Variants of a minibinder against a TlpA family protein disulfide reductase

The target was a bacterial TlpA family protein disulfide reductase.

Target sequence: MRNPLPVWRLLLLGCLALFSTASFSEPVDFELPGLDGKTHKLSDYRGKWVLVNYWATWCPPCREELPELEVFHSNHKDKDAVVLGVAFERIDKKRLSRFVKEQFLSYPILLGKPAADSELGKIPGLPTSFLISPSGEVAARQVGPLTADDLESFIANNAE

Starting binder sequence: QNIPLNKNLDKPVVYEDPKYIYYYVLFYVVVKVGDYDAVEEMTKEELEELMKKYYEEYKKEYNQ

The predicted pose of the binder on its target:
């Protein structure tokens, strides 16, 4: 005694619900100490695009990209995006601080635990960067160096 | 070529440049050994052996 329309409608709604649940993207977060002596939460940056860059001072491709990340941060930090640099190494804090100063980096440097993964996803090598949307969802990943133009192009094509 | 900022978060590493592959494999070695200072204490032969090992694991997982 089932009418065919409710059954077909329920199956479609069930598929949409499963698809919606499977496609639902949860916001991501972490909490890391900064080189500035403050604790930084990724959720503190909601409303902006956030480039989370996993890097190390010993990594030559990481060092080569630092000027590009600084340019992007400087152009966007008062508007719509910031960079967070996660130092993914065991290093003396004074050594890291001196390196950051000598490289003229102005974006926050956070102290990460060296591992093959993170709260944002797998880190198959350095540098690895995750681009986090203003709503806190992981929008993209880059394994390897980025340019400021790469970041600006992505944000321009994915802004609402 | 490679499309920067891959939206498919499960895609393996697509870099084919040997320079970048070298540093990806070196990262695996640093994680397994402990830190980069510990890697610098290895002999060239020890490091090359570990790099070969993790390059084979890298190929299986990320690049074929």
């Amino acid at each position: 005694m089932r009418n065919p329309l409710p059954v077909w409608r329920l199956l479609l709604l069930g598929c949409l619900a499963l698809f919606s649940t499977a496609s639902f993207s949860e916001p991501v977060d972490f909490e890391l100490p900064g080189l500035d002596g403050k604790t930084h939460k990724l959720s503190d940056y909601r409303g902006k695009w956030v480039l989370v860059n996993y890097w190390a001072t010993w990594c030559p491709p990481c060092r080569e990209e630092l000027p590009e990340l600084e340019v992007f941060h400087s152009n966007h930090k008062d508007k719509d995006a910031v960079v967070l640099g996660v130092a993914f190494e065991r290093i003396d804090k004074k050594r890291l601080s001196r390196f950051v100063k000598e490289q003229f980096l102005s974006y926050p440097i956070l102290l990460g635990k060296p591992a093959a993964d993170s709260e944002l996803g797998k880190i198959p090598g350095l540098p690895t960067s995750f681009l986090i949307s203003p709503s806190g969802e992981v929008a993209a990943r880059q394994v390897g160096p980025l340019t400021a133009d790469d970041l600006e192009s992505f944000i321009a094509n994915n802004a609402e | 070529q490679n499309i920067p900022l891959n939206k498919n978060l499960d895609k393996p590493v697509v870099y084919e440049d040997p320079k970048y592959i070298y540093y990806y494999v070196l990262f695996y070695v640093v994680v397994k050994v402990g830190d980069y200072d510990a890697v610098e204490e290895m002999t060239k032969e020890e490091l090359e052996e570990l790099m070969k090992k993790y390059y084979e694991e890298y190929k299986k997982e990320y690049n074929q």

All structures and effects on binding described here were computed, and none was measured.

In round 1, p.Leu9Pro + p.Val30Glu greatly reduced predicted binding. In the starting binder, loop residue Leu9 lay against target Val138 and Ala140 and made a backbone hydrogen bond to Arg141, while Val30 in helix 1 touched target Trp58. The variant could not be placed reliably. Proline may have distorted the loop, and glutamate may have been too polar for its site.

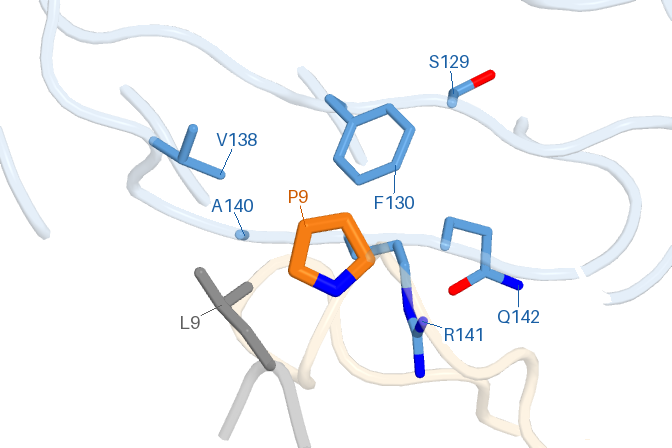
Close-up of p.Leu9Pro, overlaid on the earlier pose near target Val138, Ala140 and Arg141, with the old side chain gray, the new one orange and target residues blue. Throughout, dashed lines are the polar contacts of just the one model drawn; the discussion ignores those that don't recur across predictions.

Round 2 tested the mutant p.Leu9Met + p.Val13Trp, and its modelled binding was diminished. Binder Val13, also in the loop, had only grazed target Val143. No dependable complex emerged, although both replacements were hydrophobic, suggesting that size or shape mattered at one or both positions.

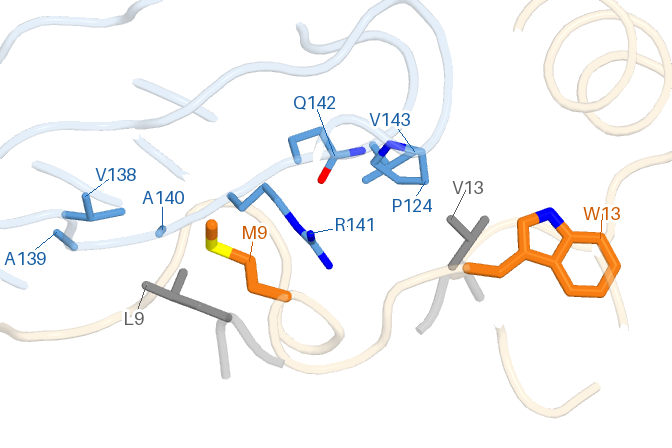
The p.Leu9Met + p.Val13Trp variant overlaid on the earlier pose, near target Val138, Ala140 and Val143.

The binder bearing p.Lys7Phe + p.Tyr23Met, in round 3, was predicted to engage the target less tightly than the incumbent, still the starting design. Loop residue Lys7 had rested on target Phe154 and hydrogen-bonded to Asn158, and Tyr23 in helix 1 had covered target Pro60 and Pro61. The new contacts were uncertain, but a phenylalanine side chain cannot supply that bond, and methionine offers the prolines no flat ring.

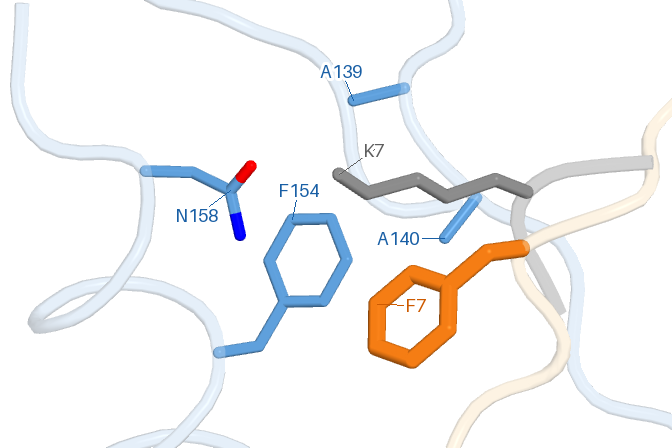
The p.Lys7Phe mutation beside target Phe154 and Asn158.

Round 4 introduced p.Tyr24Phe + p.Phe27Glu: a far worse binder, by prediction. In helix 1, Tyr24 had contacted target Gly125 and Leu126 and hydrogen-bonded to the backbone of Val143 and Gly144. Binder Phe27 had occupied a largely nonpolar pocket that included target Trp58, Phe88, Ile123 and Leu126. Losing the hydroxyl or bringing charge into the pocket could each explain why no convincing pose was found.

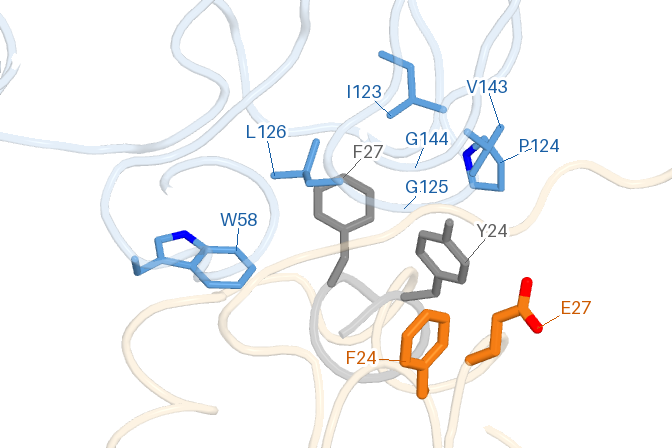
The p.Tyr24Phe + p.Phe27Glu variant overlaid on the earlier pose, near target Trp58, Leu126 and Val143.

In round 5, the p.Asp35Glu + p.Tyr62Trp change decreased the binder's computed affinity. Loop residue Asp35 had scarcely reached target Arg90, whereas Tyr62 in helix 3 had leaned on target Pro124. Both mutations were conservative, and with the variant's placement unresolved, the contacts did not explain the loss.

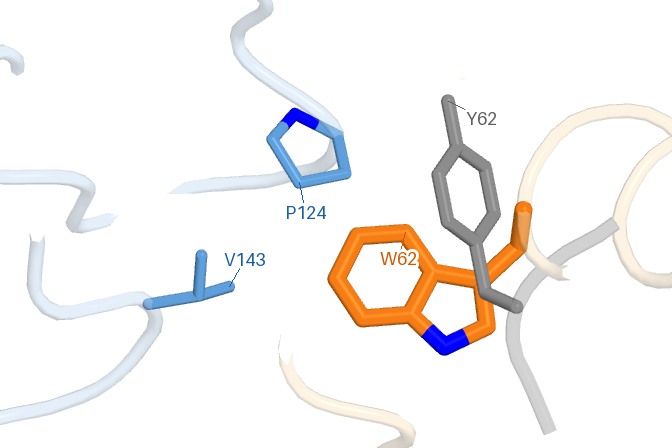
The p.Tyr62Trp mutation overlaid on the earlier pose, near target Pro124 and Val143.

What p.Tyr15Val + p.Phe27Ile did in round 6 was reduce predicted binding sharply. Binder Tyr15 had spread from the loop over target Gly144 and Pro145, and binder Phe27 had filled the nonpolar pocket. No reliable pose remained. Smaller, branched side chains probably could not cover the surface reached by one or both rings.

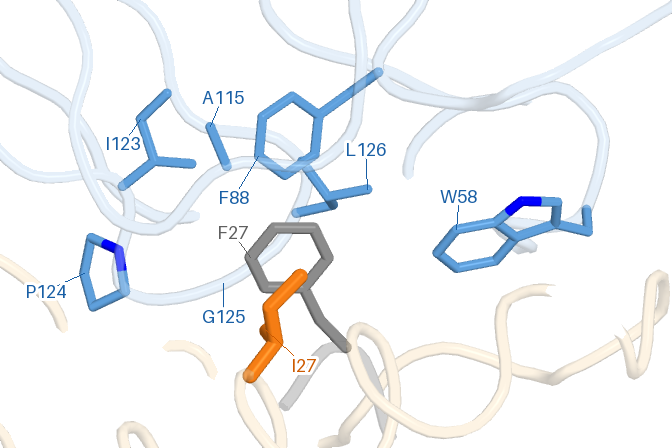
The p.Phe27Ile mutation among target Trp58, Phe88, Ile123 and Leu126.

Round 7 tested the mutant p.Glu41Lys + p.Tyr58Trp, and its modelled binding was greatly enhanced. Binder position 41, in helix 2, had no stable target contact before or after. In helix 3, Tyr58 had also lacked one, but its tryptophan replacement hydrogen-bonded to the backbone of target Pro124, presumably through the indole NH. This bond offered a plausible explanation, although neither mutation was tested alone. Both were carried forward in the new incumbent.

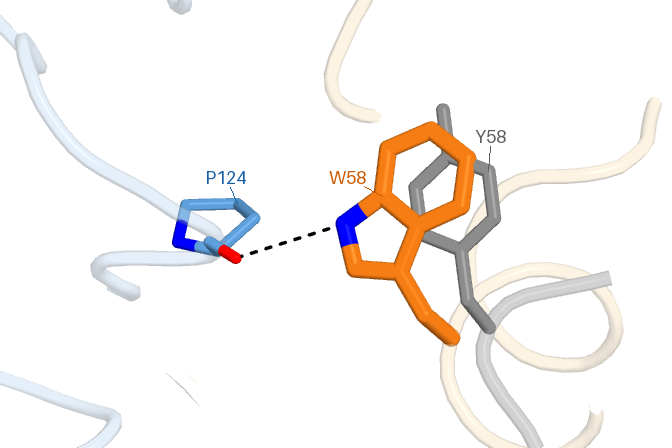
The binder's p.Tyr58Trp mutation beside target Pro124.

The binder bearing p.Tyr20Phe + p.Asp37Leu, in round 8, was expected to engage the target far less tightly than this incumbent. Tyr20 in helix 1 had met target Pro61 and Pro145, and Asp37 in helix 2 had formed a salt bridge with target Arg95. The variant had no well-defined pose. Leucine could not preserve the charge pair, though the missing tyrosine hydroxyl may also have mattered.

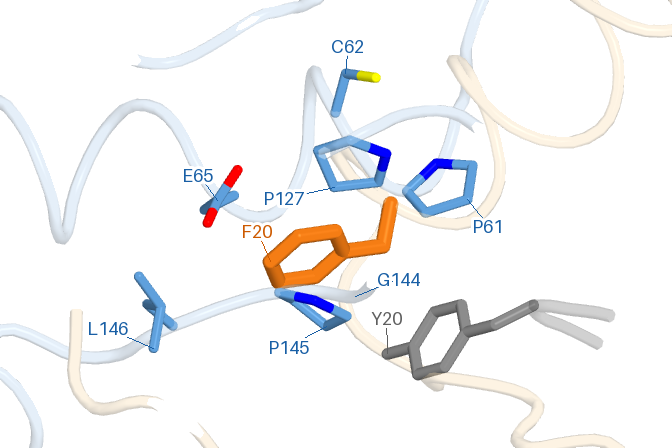
The p.Tyr20Phe mutation overlaid on the earlier pose, near target Pro61, Pro127 and Pro145.

Round 9 introduced p.Leu26Asp + p.Phe27Asn: a much worse binder in the computation. These neighbours in helix 1 had both pressed against target Trp58, with Phe27 also reaching target Phe88 and Leu126. No trustworthy complex was obtained, consistent with short polar side chains being ill suited to this hydrophobic surface.

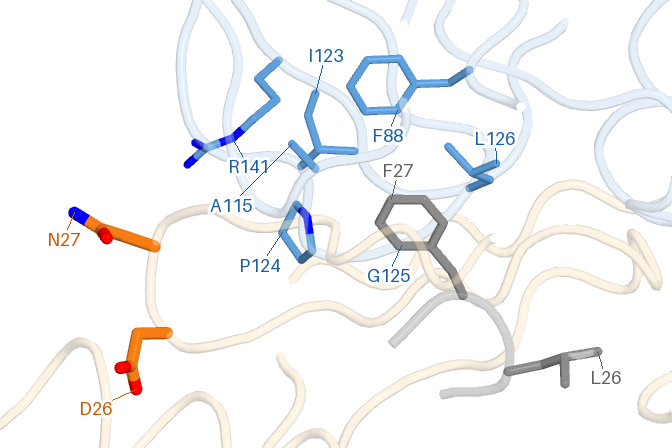
The p.Leu26Asp + p.Phe27Asn variant overlaid on the earlier pose, near target Phe88, Ile123 and Leu126.

In round 10, the p.Leu5Gln + p.Asn6Val change lowered the binder's predicted affinity. Loop residue Leu5 had nestled among target Leu131, Ala140, Leu146 and Phe154, whereas glutamine only skimmed the area. The pose shifted. Binder position 6 gave up its backbone pairing with target Arg141, and the valine instead made a backbone hydrogen bond to Gln142 and met Leu146, Leu151 and Phe154. Binder Ile3 gained contacts while Leu9 and Pro12 lost some, as though the loop had slid to keep the hydrophobic patch covered.

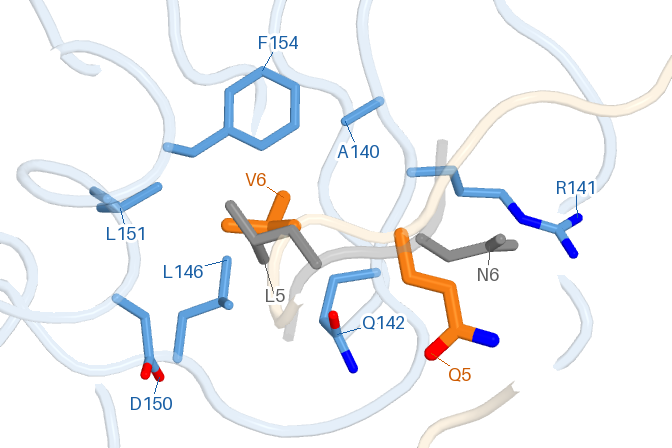
The p.Leu5Gln + p.Asn6Val mutations near target Arg141, Gln142, Leu146 and Phe154, with the old binder overlaid on the new pose.

The effect of p.Lys7Leu + p.Tyr24Ile in round 11 was to reduce computed binding severely. Binder Lys7 had hydrogen-bonded to target Asn158, and binder Tyr24 to the target backbone at Val143 and Gly144. Neither aliphatic side chain could make such bonds, which may explain why the variant found no clear placement.

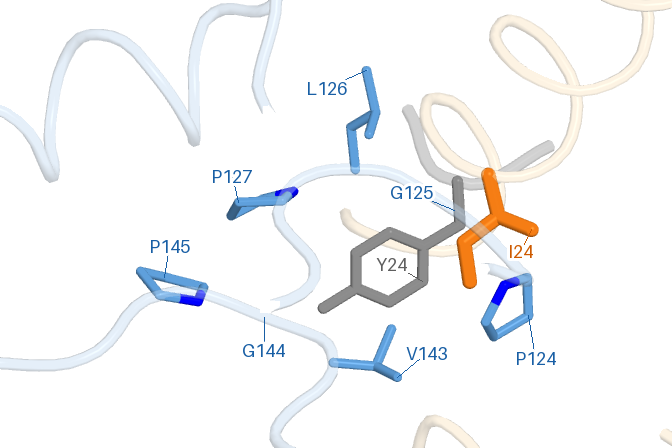
The p.Tyr24Ile mutation near target Gly125, Leu126, Val143 and Gly144.

Round 12 tested the mutant p.Ile3Pro + p.Val13Lys, and its predicted binding was roughly preserved. In the binder's loop, position 3 lost its faint contact with target Gln142 and Asp150, while Lys13 brushed target Val143 as valine had. Binder Tyr24 no longer lay against target Gly144, and a salt bridge between binder Lys19 and target Glu64 disappeared, apparently at little cost. The incumbent was retained.

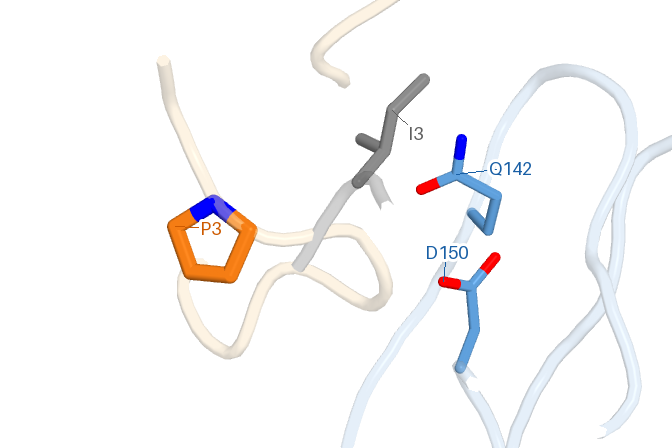
The p.Ile3Pro mutation near target Gln142 and Asp150.

The binder bearing p.Asn6Tyr + p.Lys19Tyr, in round 13, was predicted to engage the target far more tightly than the incumbent. Tyr6 kept the loop's backbone pairing with target Arg141. In helix 1, Tyr19 replaced the salt bridge to target Glu64 with a hydrogen bond and lay against both Pro61 and Glu64. Binder Ile3 also gained contact with target Pro145, and binder Tyr20 with target Pro127 and Gly144. A ring with a polar tip seemed well matched to a proline beside a carboxylate, but the credit could not be divided. Both mutations entered the incumbent.

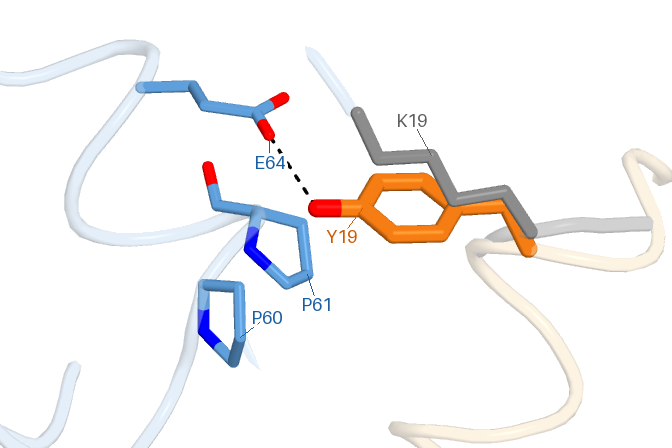
The p.Lys19Tyr mutation beside target Pro60, Pro61 and Glu64.

Round 14 introduced p.Pro12Arg + p.Phe27Ile: a far poorer binder, as modelled. Loop residue Pro12 had touched target Pro124 and Arg141, so arginine may have loosened the loop or brought like charges together. As in round 6, a variant with isoleucine in place of the pocket-filling Phe27 could not be positioned with confidence.

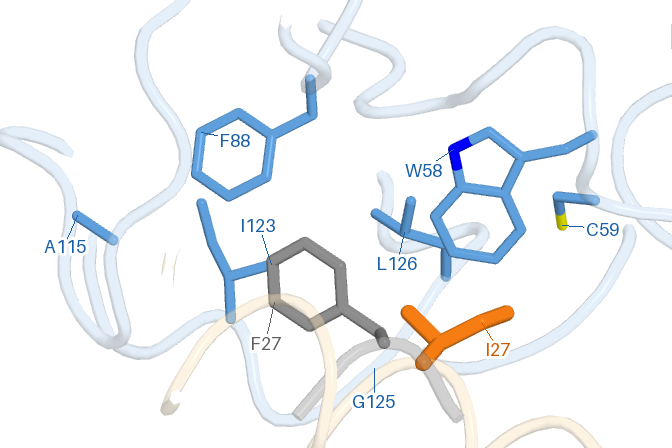
The p.Phe27Ile mutation near target Trp58, Phe88, Ala115 and Leu126.

In round 15, the p.Lys11Tyr + p.Tyr19Arg change greatly decreased the binder's expected affinity. Loop position 11 lost only a marginal contact with target Arg141, but Arg19 kept none of the tyrosine's hold on target Pro61 and Glu64. Binder Val14, Tyr20 and Phe27 also shed contacts, although Val31 reached target Ala115. A complementary charge at position 19 appeared to be no substitute for the ring.

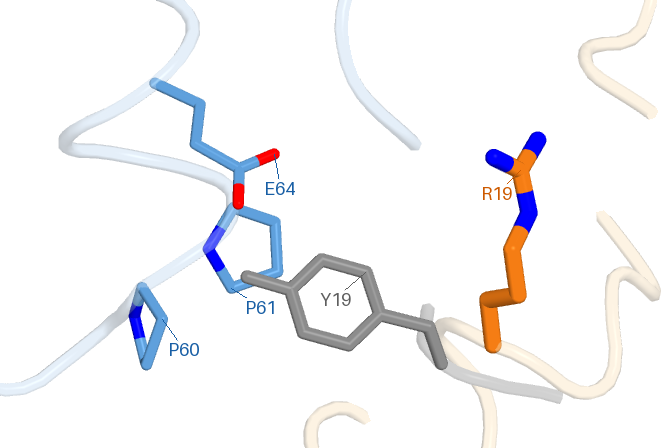
The p.Tyr19Arg mutation beside target Pro60, Pro61 and Glu64.

What p.Val14Phe + p.Tyr24His did in round 16 was weaken predicted binding greatly. Binder loop position 14 moved from target Pro124 and Val143 to Gly144 and Pro145. Binder His24 still touched target Gly125 and Val143 but lost Leu126, Gly144 and the hydrogen bond to the Val143 backbone. Histidine was probably too short to replace tyrosine, while contacts lost by binder Ile3 and Pro12 suggested that the loop had also been disturbed.

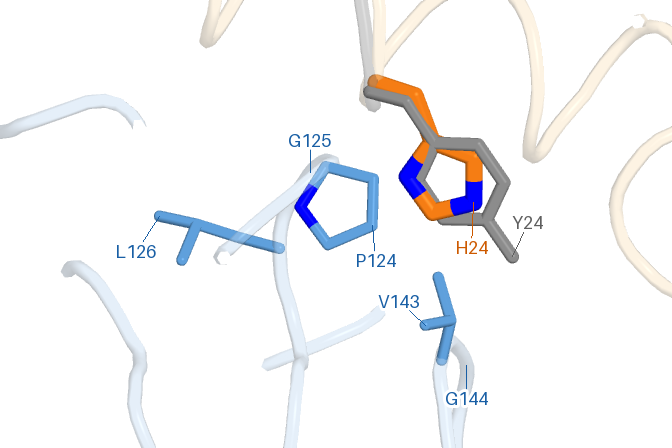
The p.Tyr24His mutation near target Gly125, Leu126, Val143 and Gly144.

Round 17 tested the mutant p.Tyr19Leu + p.Tyr20Leu, and its computed binding was greatly diminished. Binder Leu19 made no lasting contact, and Leu20 kept target Pro61 and Pro145 but not Pro127 or Gly144. The backbone pairing of binder Tyr15 with target Val143 also lapsed. Leucine seemingly lacked the reach and flat face suited to this proline-rich surface.

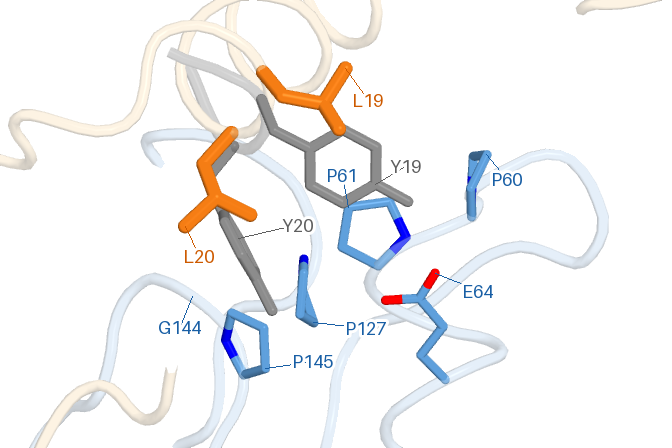
The p.Tyr19Leu + p.Tyr20Leu mutations near target Pro61, Glu64, Pro127 and Pro145.

The best design overall was that of round 13, which carried p.Asn6Tyr + p.Lys19Tyr + p.Glu41Lys + p.Tyr58Trp. It had a confidently modelled interface and was predicted to bind far better than the starting design.

Final binder sequence: QNIPLYKNLDKPVVYEDPYYIYYYVLFYVVVKVGDYDAVEKMTKEELEELMKKYYEEWKKEYNQ

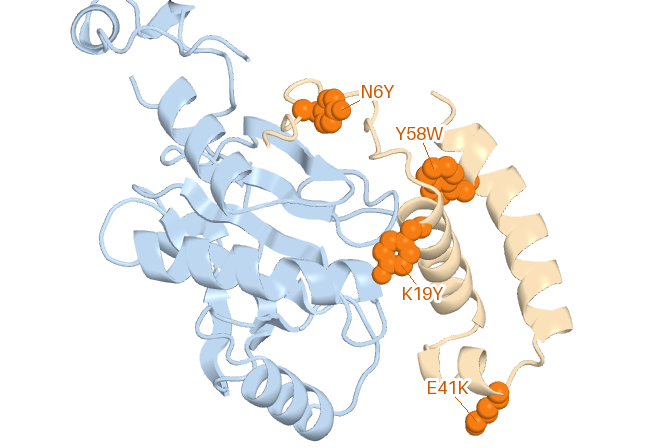
The whole final complex, with the target pale blue, the binder pale orange and side chains that differ from the start shown as orange spheres.

Because mutations came in pairs, preferences at single positions remained inferences. The predictions favored an aromatic face on binder helix 1, with Phe27 in the pocket formed by target Trp58, Phe88 and Leu126, supported by nonpolar Leu26 and Val30. They also favored tyrosine at binder position 24, to reach the backbone of target Val143, and at positions 19, 20 and 23, to cover the target's prolines, with Tyr19 also bonding to target Glu64.

In the binder's loop, the favored arrangement kept Leu5 and Leu9 on hydrophobic surface, Lys7 beside target Asn158, and the backbones of positions 6 and 15 paired with target Arg141 and Val143. Elsewhere, it placed binder Asp37 against target Arg95, and binder Trp58 and Tyr62 at target Pro124. The predictions disfavored polar replacements at the hydrophobic sites, smaller or aliphatic substitutes for the interface rings, and mutations that shifted the loop along the target.